Biochemist: How does a binder grip a site made entirely of loops, where acidic and amide side chains mingle with hydrophobic ones? Our target is a RidA family protein from Micrococcales, and the binder is an 89-residue minibinder.

Target: MTTLERRFAEVPGHWQVPGHFKINHSHGIRVGDMIYVGGQEDLDADGNVNNPGDIVAQCKNVMESLKRVIENLGGTMGDVVQFNTFYAGELSYEEWQRTYDIRFSYFPAPGPTATGILIGEELNLPGIRVEVNAVAIVGSAATRIEAFDGGAQAVLDGTDAGEAPGV

Starting binder: GRELSDYSPRFREEYRRVRELIFTIFWEYLPRLDKDSPEYKEYKRLLKEYYDVQRRAYDSDDVDEEELLRELRELERRLRELLRRVRSQ

Modelled complex:
Amino acid sequence: MTTLERRFAEVPGHWQVPGHFKINHSHGIRVGDMIYVGGQEDLDADGNVNNPGDIVAQCKNVMESLKRVIENLGGTMGDVVQFNTFYAGELSYEEWQRTYDIRFSYFPAPGPTATGILIGEELNLPGIRVEVNAVAIVGSAATRIEAFDGGAQAVLDGTDAGEAPGV
Amino acid sequence: GRELSDYSPRFREEYRRVRELIFTIFWEYLPRLDKDSPEYKEYKRLLKEYYDVQRRAYDSDDVDEEELLRELRELERRLRELLRRVRSQ
């Protein structure tokens, strides 16, 4: 075999109509061990904004949505290697801190690479304050396999082996 | 919670019509409105009222569909007037 196949996320109840138009893009795609998650927003199955203006409630729901897509595709939140956040509206320091704590409660330490981008007044729907996307690599969770105690396992050399266990 | 399919066809039709107006003004006009303008401020008020209707329709245990329908019809009237004003600019 030389052709990689795409597996698409199939999360029951996941919205397909943000606002008044039907989307043509995917919530998640897996190719090999790579999982790509599209922008997650706090929408119900009918495409309504669940918690307009409430960035904290939205943040909780978008992180749950992200988790569902990844798990549907056979990954875990520990497999997330890149995590991006987009904020709309004026973001107070308190809102930044609270949403940071919520977002990073979903990842084992050390967390994925991350961005937090202030995009201006509005995302694509009125009242949406936060959107996230991510890339995960299945099997990449921060589990270091190192045979220590007198033996060396194939160390994670040349990769971001980070902290090999017992270093 | 409740779904839109739990409501009468006339409620569902009116809800969708109001939602379309909310999003049409959002996408086509709001980015060009001065945030201090009367039109921008009116949109924000109507948006809050729309989301209050949505919250009661989906989350409330004590739903009076006819009351919500009357509110939606008034929202439609006000949104169409706003749309006319912003189109004339």

Structural biologist: It has to cover the greasy parts while finding partners for the polar groups it buries. All structures and outcomes here are computed, and no experiment backs them.

Biochemist: Would R19Q, F26R and L47V together alter binding relative to the starting design, our first template?

Structural biologist: Yes, it is predicted to be far weaker. In the template, first-helix R19 hydrogen-bonds to target D46 and N48, F26 lies against target E122 and N124 to P126, and second-helix L47 meets P126. The mutant has no reliable placement, and the three changes share suspicion.

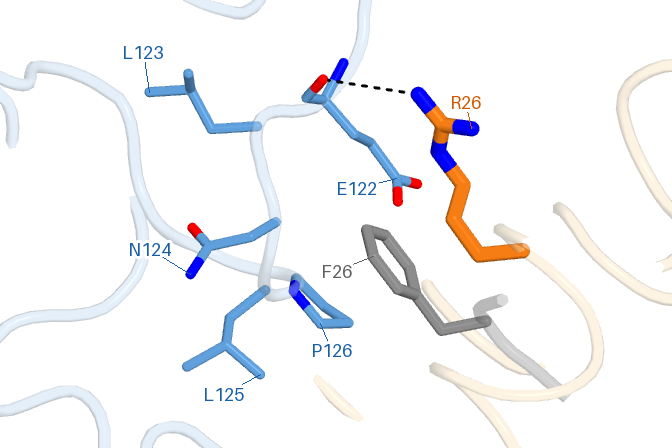
F26R beside target E122 to P126, with the old side chain gray, the new one orange and target residues blue. Only one of the repeated predictions is pictured each time, with dashes for its possible hydrogen bonds; a bond that most other predictions lack is treated as absent in the text.

Biochemist: What is your verdict on E20D, F23Y and L33G?

Structural biologist: Favourable; predicted binding goes up, and this mutant becomes the template. In the first helix, Y23 keeps phenylalanine's contact with target L125 and P126 and adds a hydrogen bond to the G47 backbone, while D20 newly touches target G19. Loop position 33 stays off the interface. Elsewhere, binder R16 pairs with target D46, W27 reaches F21 and Y40 bonds to E121, though some contacts with D46 and N48 go. The tyrosine hydroxyl plausibly helps, but its effect isn't isolated.

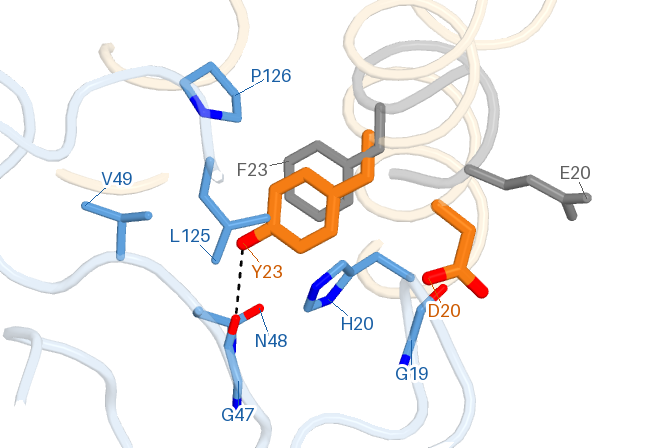
F23Y and E20D near target G19, H20, G47, L125 and P126.

Biochemist: Following R32K, how does the binder compare with the template?

Structural biologist: It is predicted to bind comparably, so we keep the template. This loop position stays positive, and neither side chain steadily touches the target.

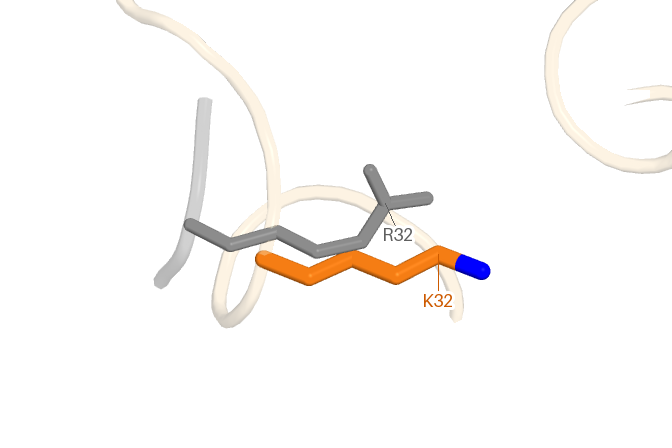
R32K, with no target residue near enough to draw.

Biochemist: Would L4Y with Y23E make a difference?

Structural biologist: Yes, modelled binding is weaker. Y4, in the binder's opening loop, rests on target D46, which leucine only grazed. E23 still touches target L125 but loses P126 and the G47 hydrogen bond. Replacing a ring with a charge beside hydrophobic residues is the likelier cost, though both changes could contribute.

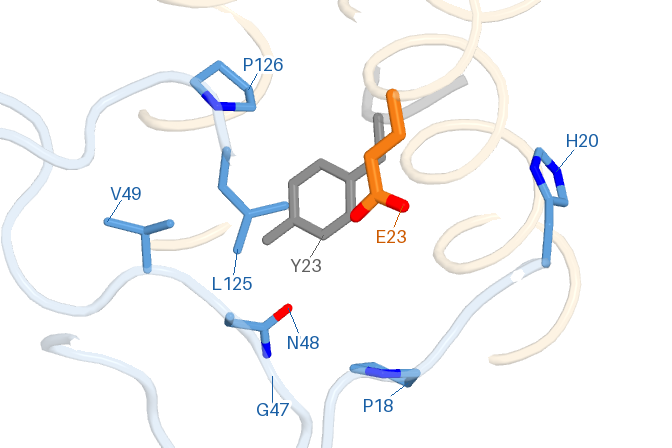
Y23E near target G47, L125 and P126.

Biochemist: How do you judge R16F with F26L?

Structural biologist: Very unfavourable; predicted binding falls steeply. First-helix F16 touches target G19 but forfeits arginine's salt bridge to D46, and L26 no longer reaches target N124. Binder Y23 also loses its G47 bond, and W27 its contact with F21, so the disturbance appears to spread along the helix.

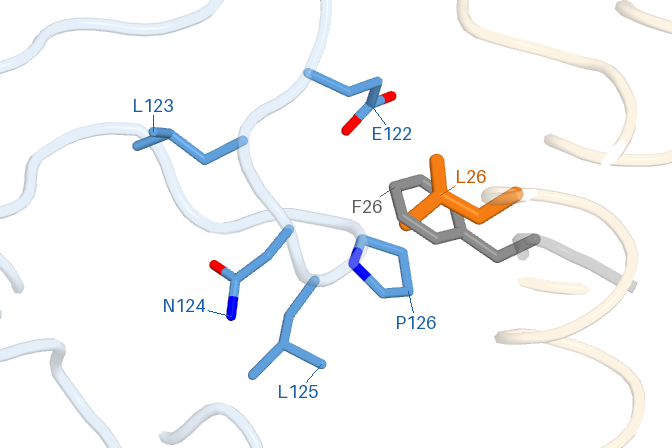
F26L beside target E122 to P126.

Biochemist: Where does W27Q leave the binder against the template?

Structural biologist: It is expected to bind far worse. The first-helix tryptophan rests against target H20 and F21 and hydrogen-bonds to the N124 backbone. Glutamine merely brushes the two rings and loses the bond. It can donate hydrogen bonds, but apparently lacks the indole's breadth for bridging two loops.

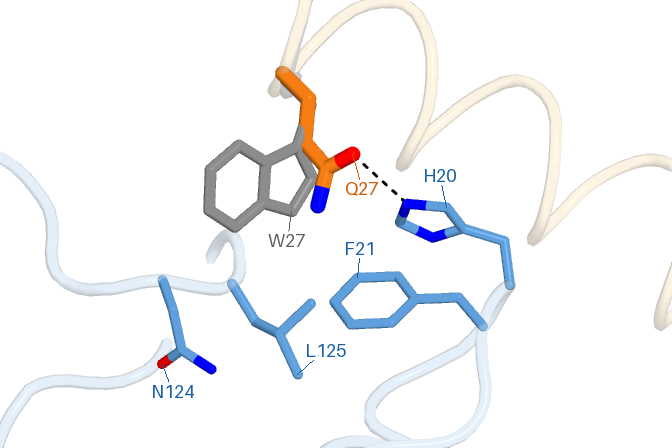
W27Q near target H20, F21, N124 and L125.

Biochemist: Does Y51M alter binding?

Structural biologist: Yes, the prediction is much weaker, with no dependable bound arrangement. Y51, in the second helix, lies against target P52 and hydrogen-bonds to the P126 backbone. Methionine is hydrophobic but has neither ring nor hydroxyl, suggesting that greasiness alone is insufficient here.

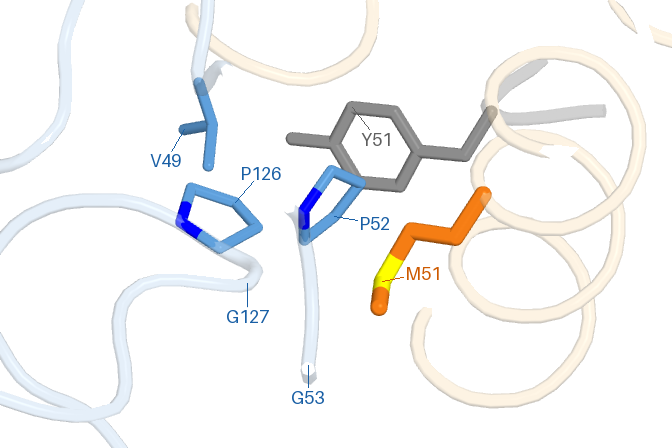
Y51M near target V49, P52 and P126.

Biochemist: What is the verdict on L4R, R19S and F26R?

Structural biologist: Strongly unfavourable; computed binding drops, and the binder finds no convincing position. L4 has little contact to lose. Serine is probably too short to replace R19's bonds to target D46 and N48, and arginine at 26 puts charge where a ring covered target L125 and P126. Their separate costs are unknown.

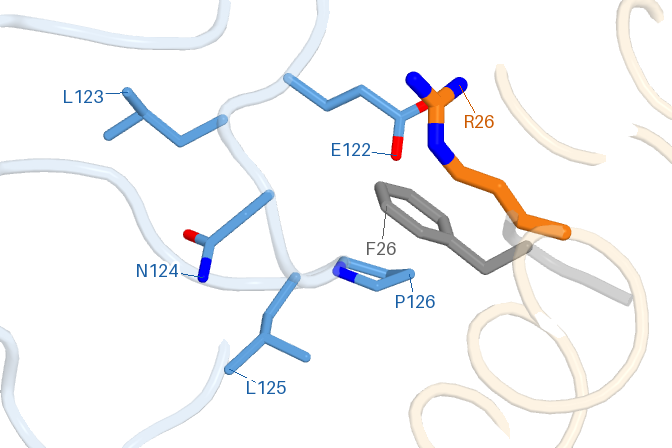
F26R alongside target E122 to P126.

Biochemist: After L75I, how does it compare?

Structural biologist: About equally in the prediction, so the template stays. This third-helix position makes no lasting target contact either way. The salt bridge from binder R16 to target D46 disappears, hinting that it is dispensable.

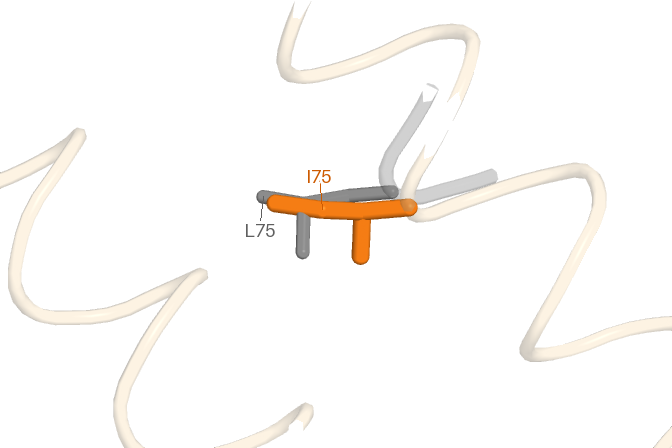
L75I, with no target residue within drawing range.

Biochemist: Would F26L, K35M and Y58M shift binding?

Structural biologist: Yes, it is modelled as far weaker, without a trustworthy complex. Besides removing the ring at 26, the mutant removes the charge that lets loop residue K35 pair with target E121. Second-helix Y58 only skims target D44 and N48, so I suspect the other two changes more.

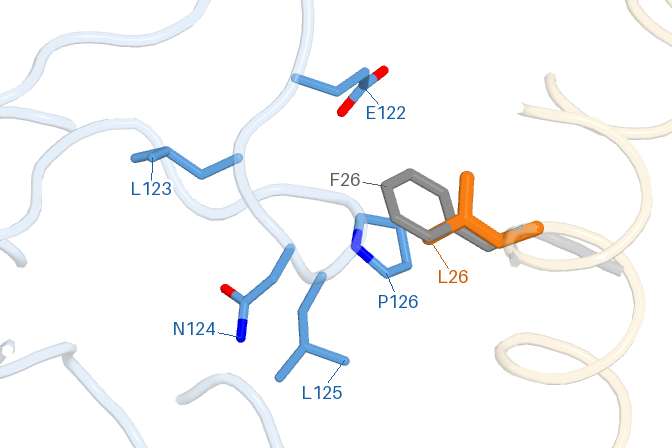
F26L near target E122 to P126, with the mutant overlaid on the template's pose.

Biochemist: Your verdict on K35F, Y40R and Q54L?

Structural biologist: Very unfavourable; predicted binding plunges and the placement is uncertain. In the template, K35 and second-helix Y40 both engage target E121, while Q54 hydrogen-bonds to the target's V49 backbone. Phenylalanine and leucine side chains cannot make such polar bonds, which may explain it, though Y40R could also matter.

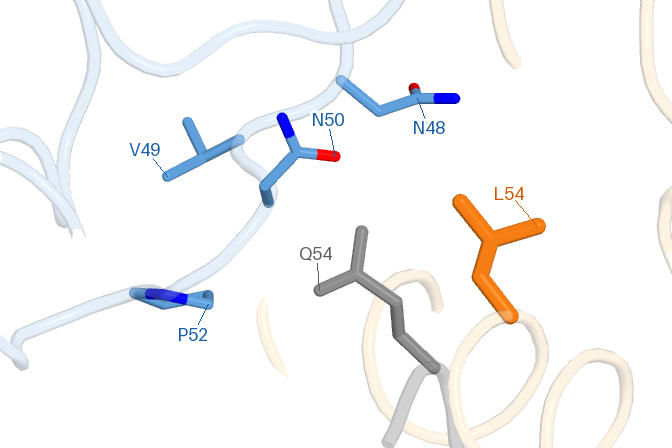
Q54L near target N48, V49, N50 and P52.

Biochemist: With Y15H and R70E, how does the binder fare?

Structural biologist: It is predicted to bind better, and both changes enter the template. First-helix H15 just grazes target N48, as tyrosine did, and third-helix position 70 stays clear of the target. R16's salt bridge to target D46 lapses. The contacts don't explain this gain.

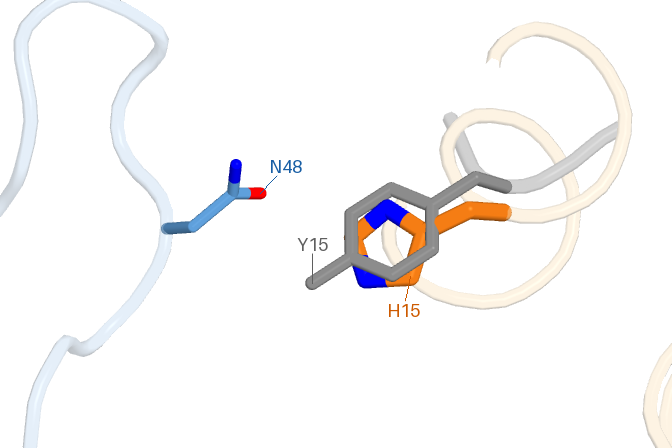
Y15H beside target N48.

Biochemist: Would Y58K bind any differently?

Structural biologist: Yes, more strongly in the prediction, and it becomes the template. Tyrosine makes only glancing contact with target D44, N48 and N50, whereas lysine hydrogen-bonds to the N50 backbone. A flexible donor seems to suit this polar edge better than a loosely placed ring.

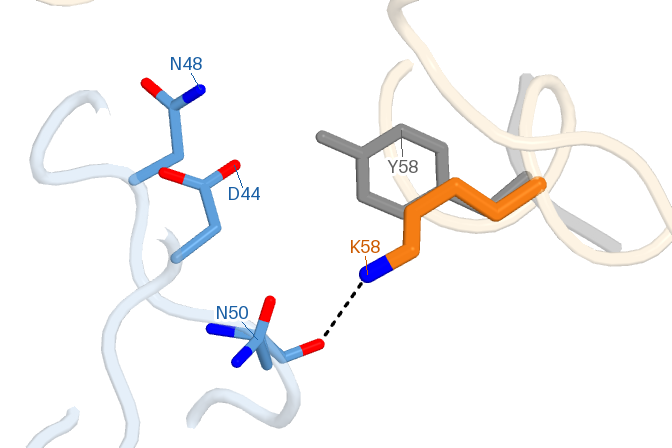
Y58K near target D44, N48 and N50.

Biochemist: How do you rate D20P, F26I and Y43Q?

Structural biologist: Highly unfavourable; predicted binding collapses, leaving no credible pose. D20 touches target V17 in this template, and proline could distort its helix. Isoleucine lacks F26's flat face for the target loop around L125. Second-helix Y43 scarcely meets target P126. No single change can be blamed.

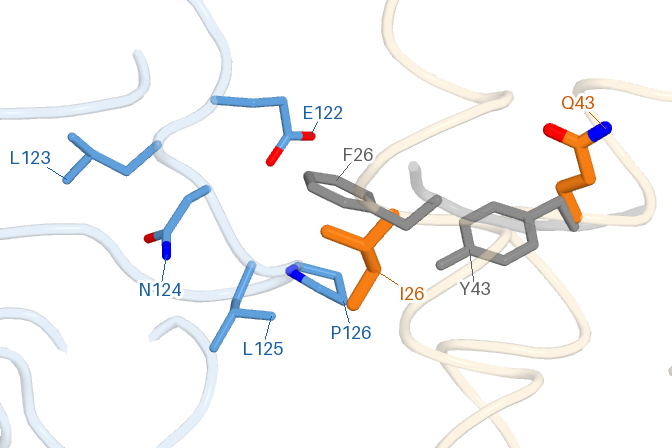
F26I and Y43Q near target E122 to P126, with the mutant overlaid on the template's pose.

Biochemist: Following K35V, K44N and Y51E, how does it compare?

Structural biologist: It is expected to bind much worse. K35 and second-helix K44 form salt bridges to target E121 and E122 respectively, and neither replacement keeps steady contact. E51 still touches target P52 but loses V49 and the P126 hydrogen bond. Shedding two positive charges and adding a negative one probably suits this acidic surface poorly.

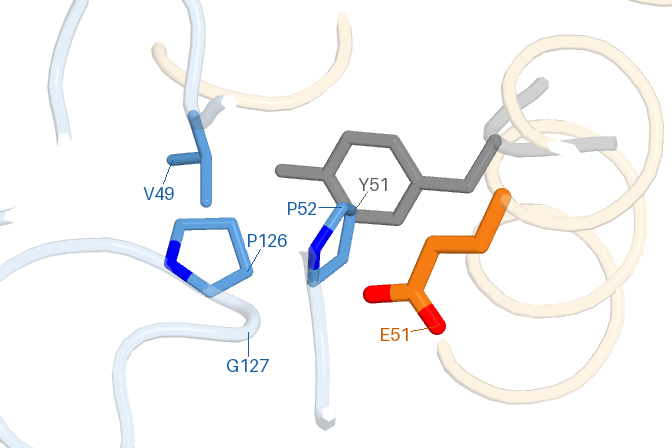
Y51E near target V49, P52 and P126.

Biochemist: Would F26L alone make a difference?

Structural biologist: Yes, predicted binding is far weaker. Phenylalanine spans target E122, N124, L125 and P126, while leucine retains only P126. This change could therefore account by itself for the earlier losses in mutants containing it. The ring's broad face appears to matter beyond simple hydrophobicity.

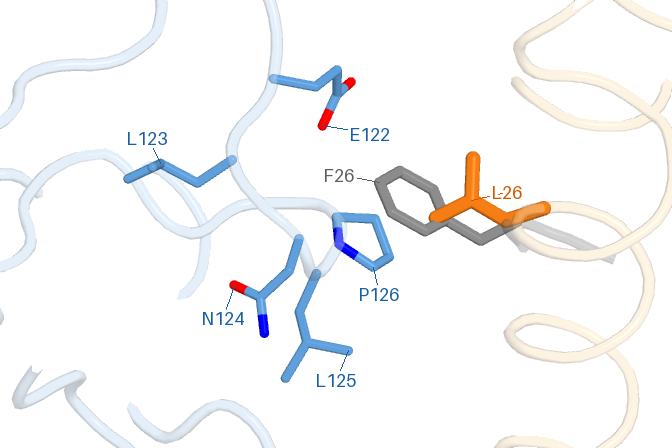
F26L next to target E122 to P126.

Biochemist: Which design is best overall?

Structural biologist: The template carrying Y15H, E20D, F23Y, L33G, Y58K and R70E. It has a confidently modelled interface and is predicted to bind far better than the start.

Final binder: GRELSDYSPRFREEHRRVRDLIYTIFWEYLPRGDKDSPEYKEYKRLLKEYYDVQRRAKDSDDVDEEELLEELRELERRLRELLRRVRSQ

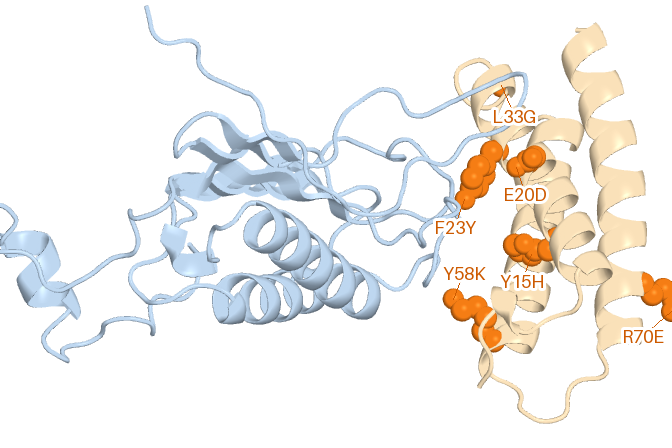
The final complex, with the target pale blue, the binder pale orange and side chains that differ from the start as orange spheres.

Biochemist: So what does this target want from a binder?

Structural biologist: The predictions favor aromatic side chains against its loops: binder F26 across target E122 and N124 to P126, W27 between H20, F21 and the N124 backbone, and Y51 linking P52 to the P126 backbone. Single changes support all three. Y23, covering target L125 and P126 while bonding to G47, fits the pattern but never changes alone.

Around them, the predictions favor hydrogen-bond donors and positive charge. The clearest case is binder K58, reaching the target's N50 backbone. Evidence from combined changes also supports keeping R19 against target D46 and N48, Q54 against V49, and K35 and K44 against E121 and E122. Conservative changes at binder positions 32 and 75 look neutral. Avoid trading the central rings for aliphatic, amide or charged side chains, or stripping positive charge opposite the target's acids.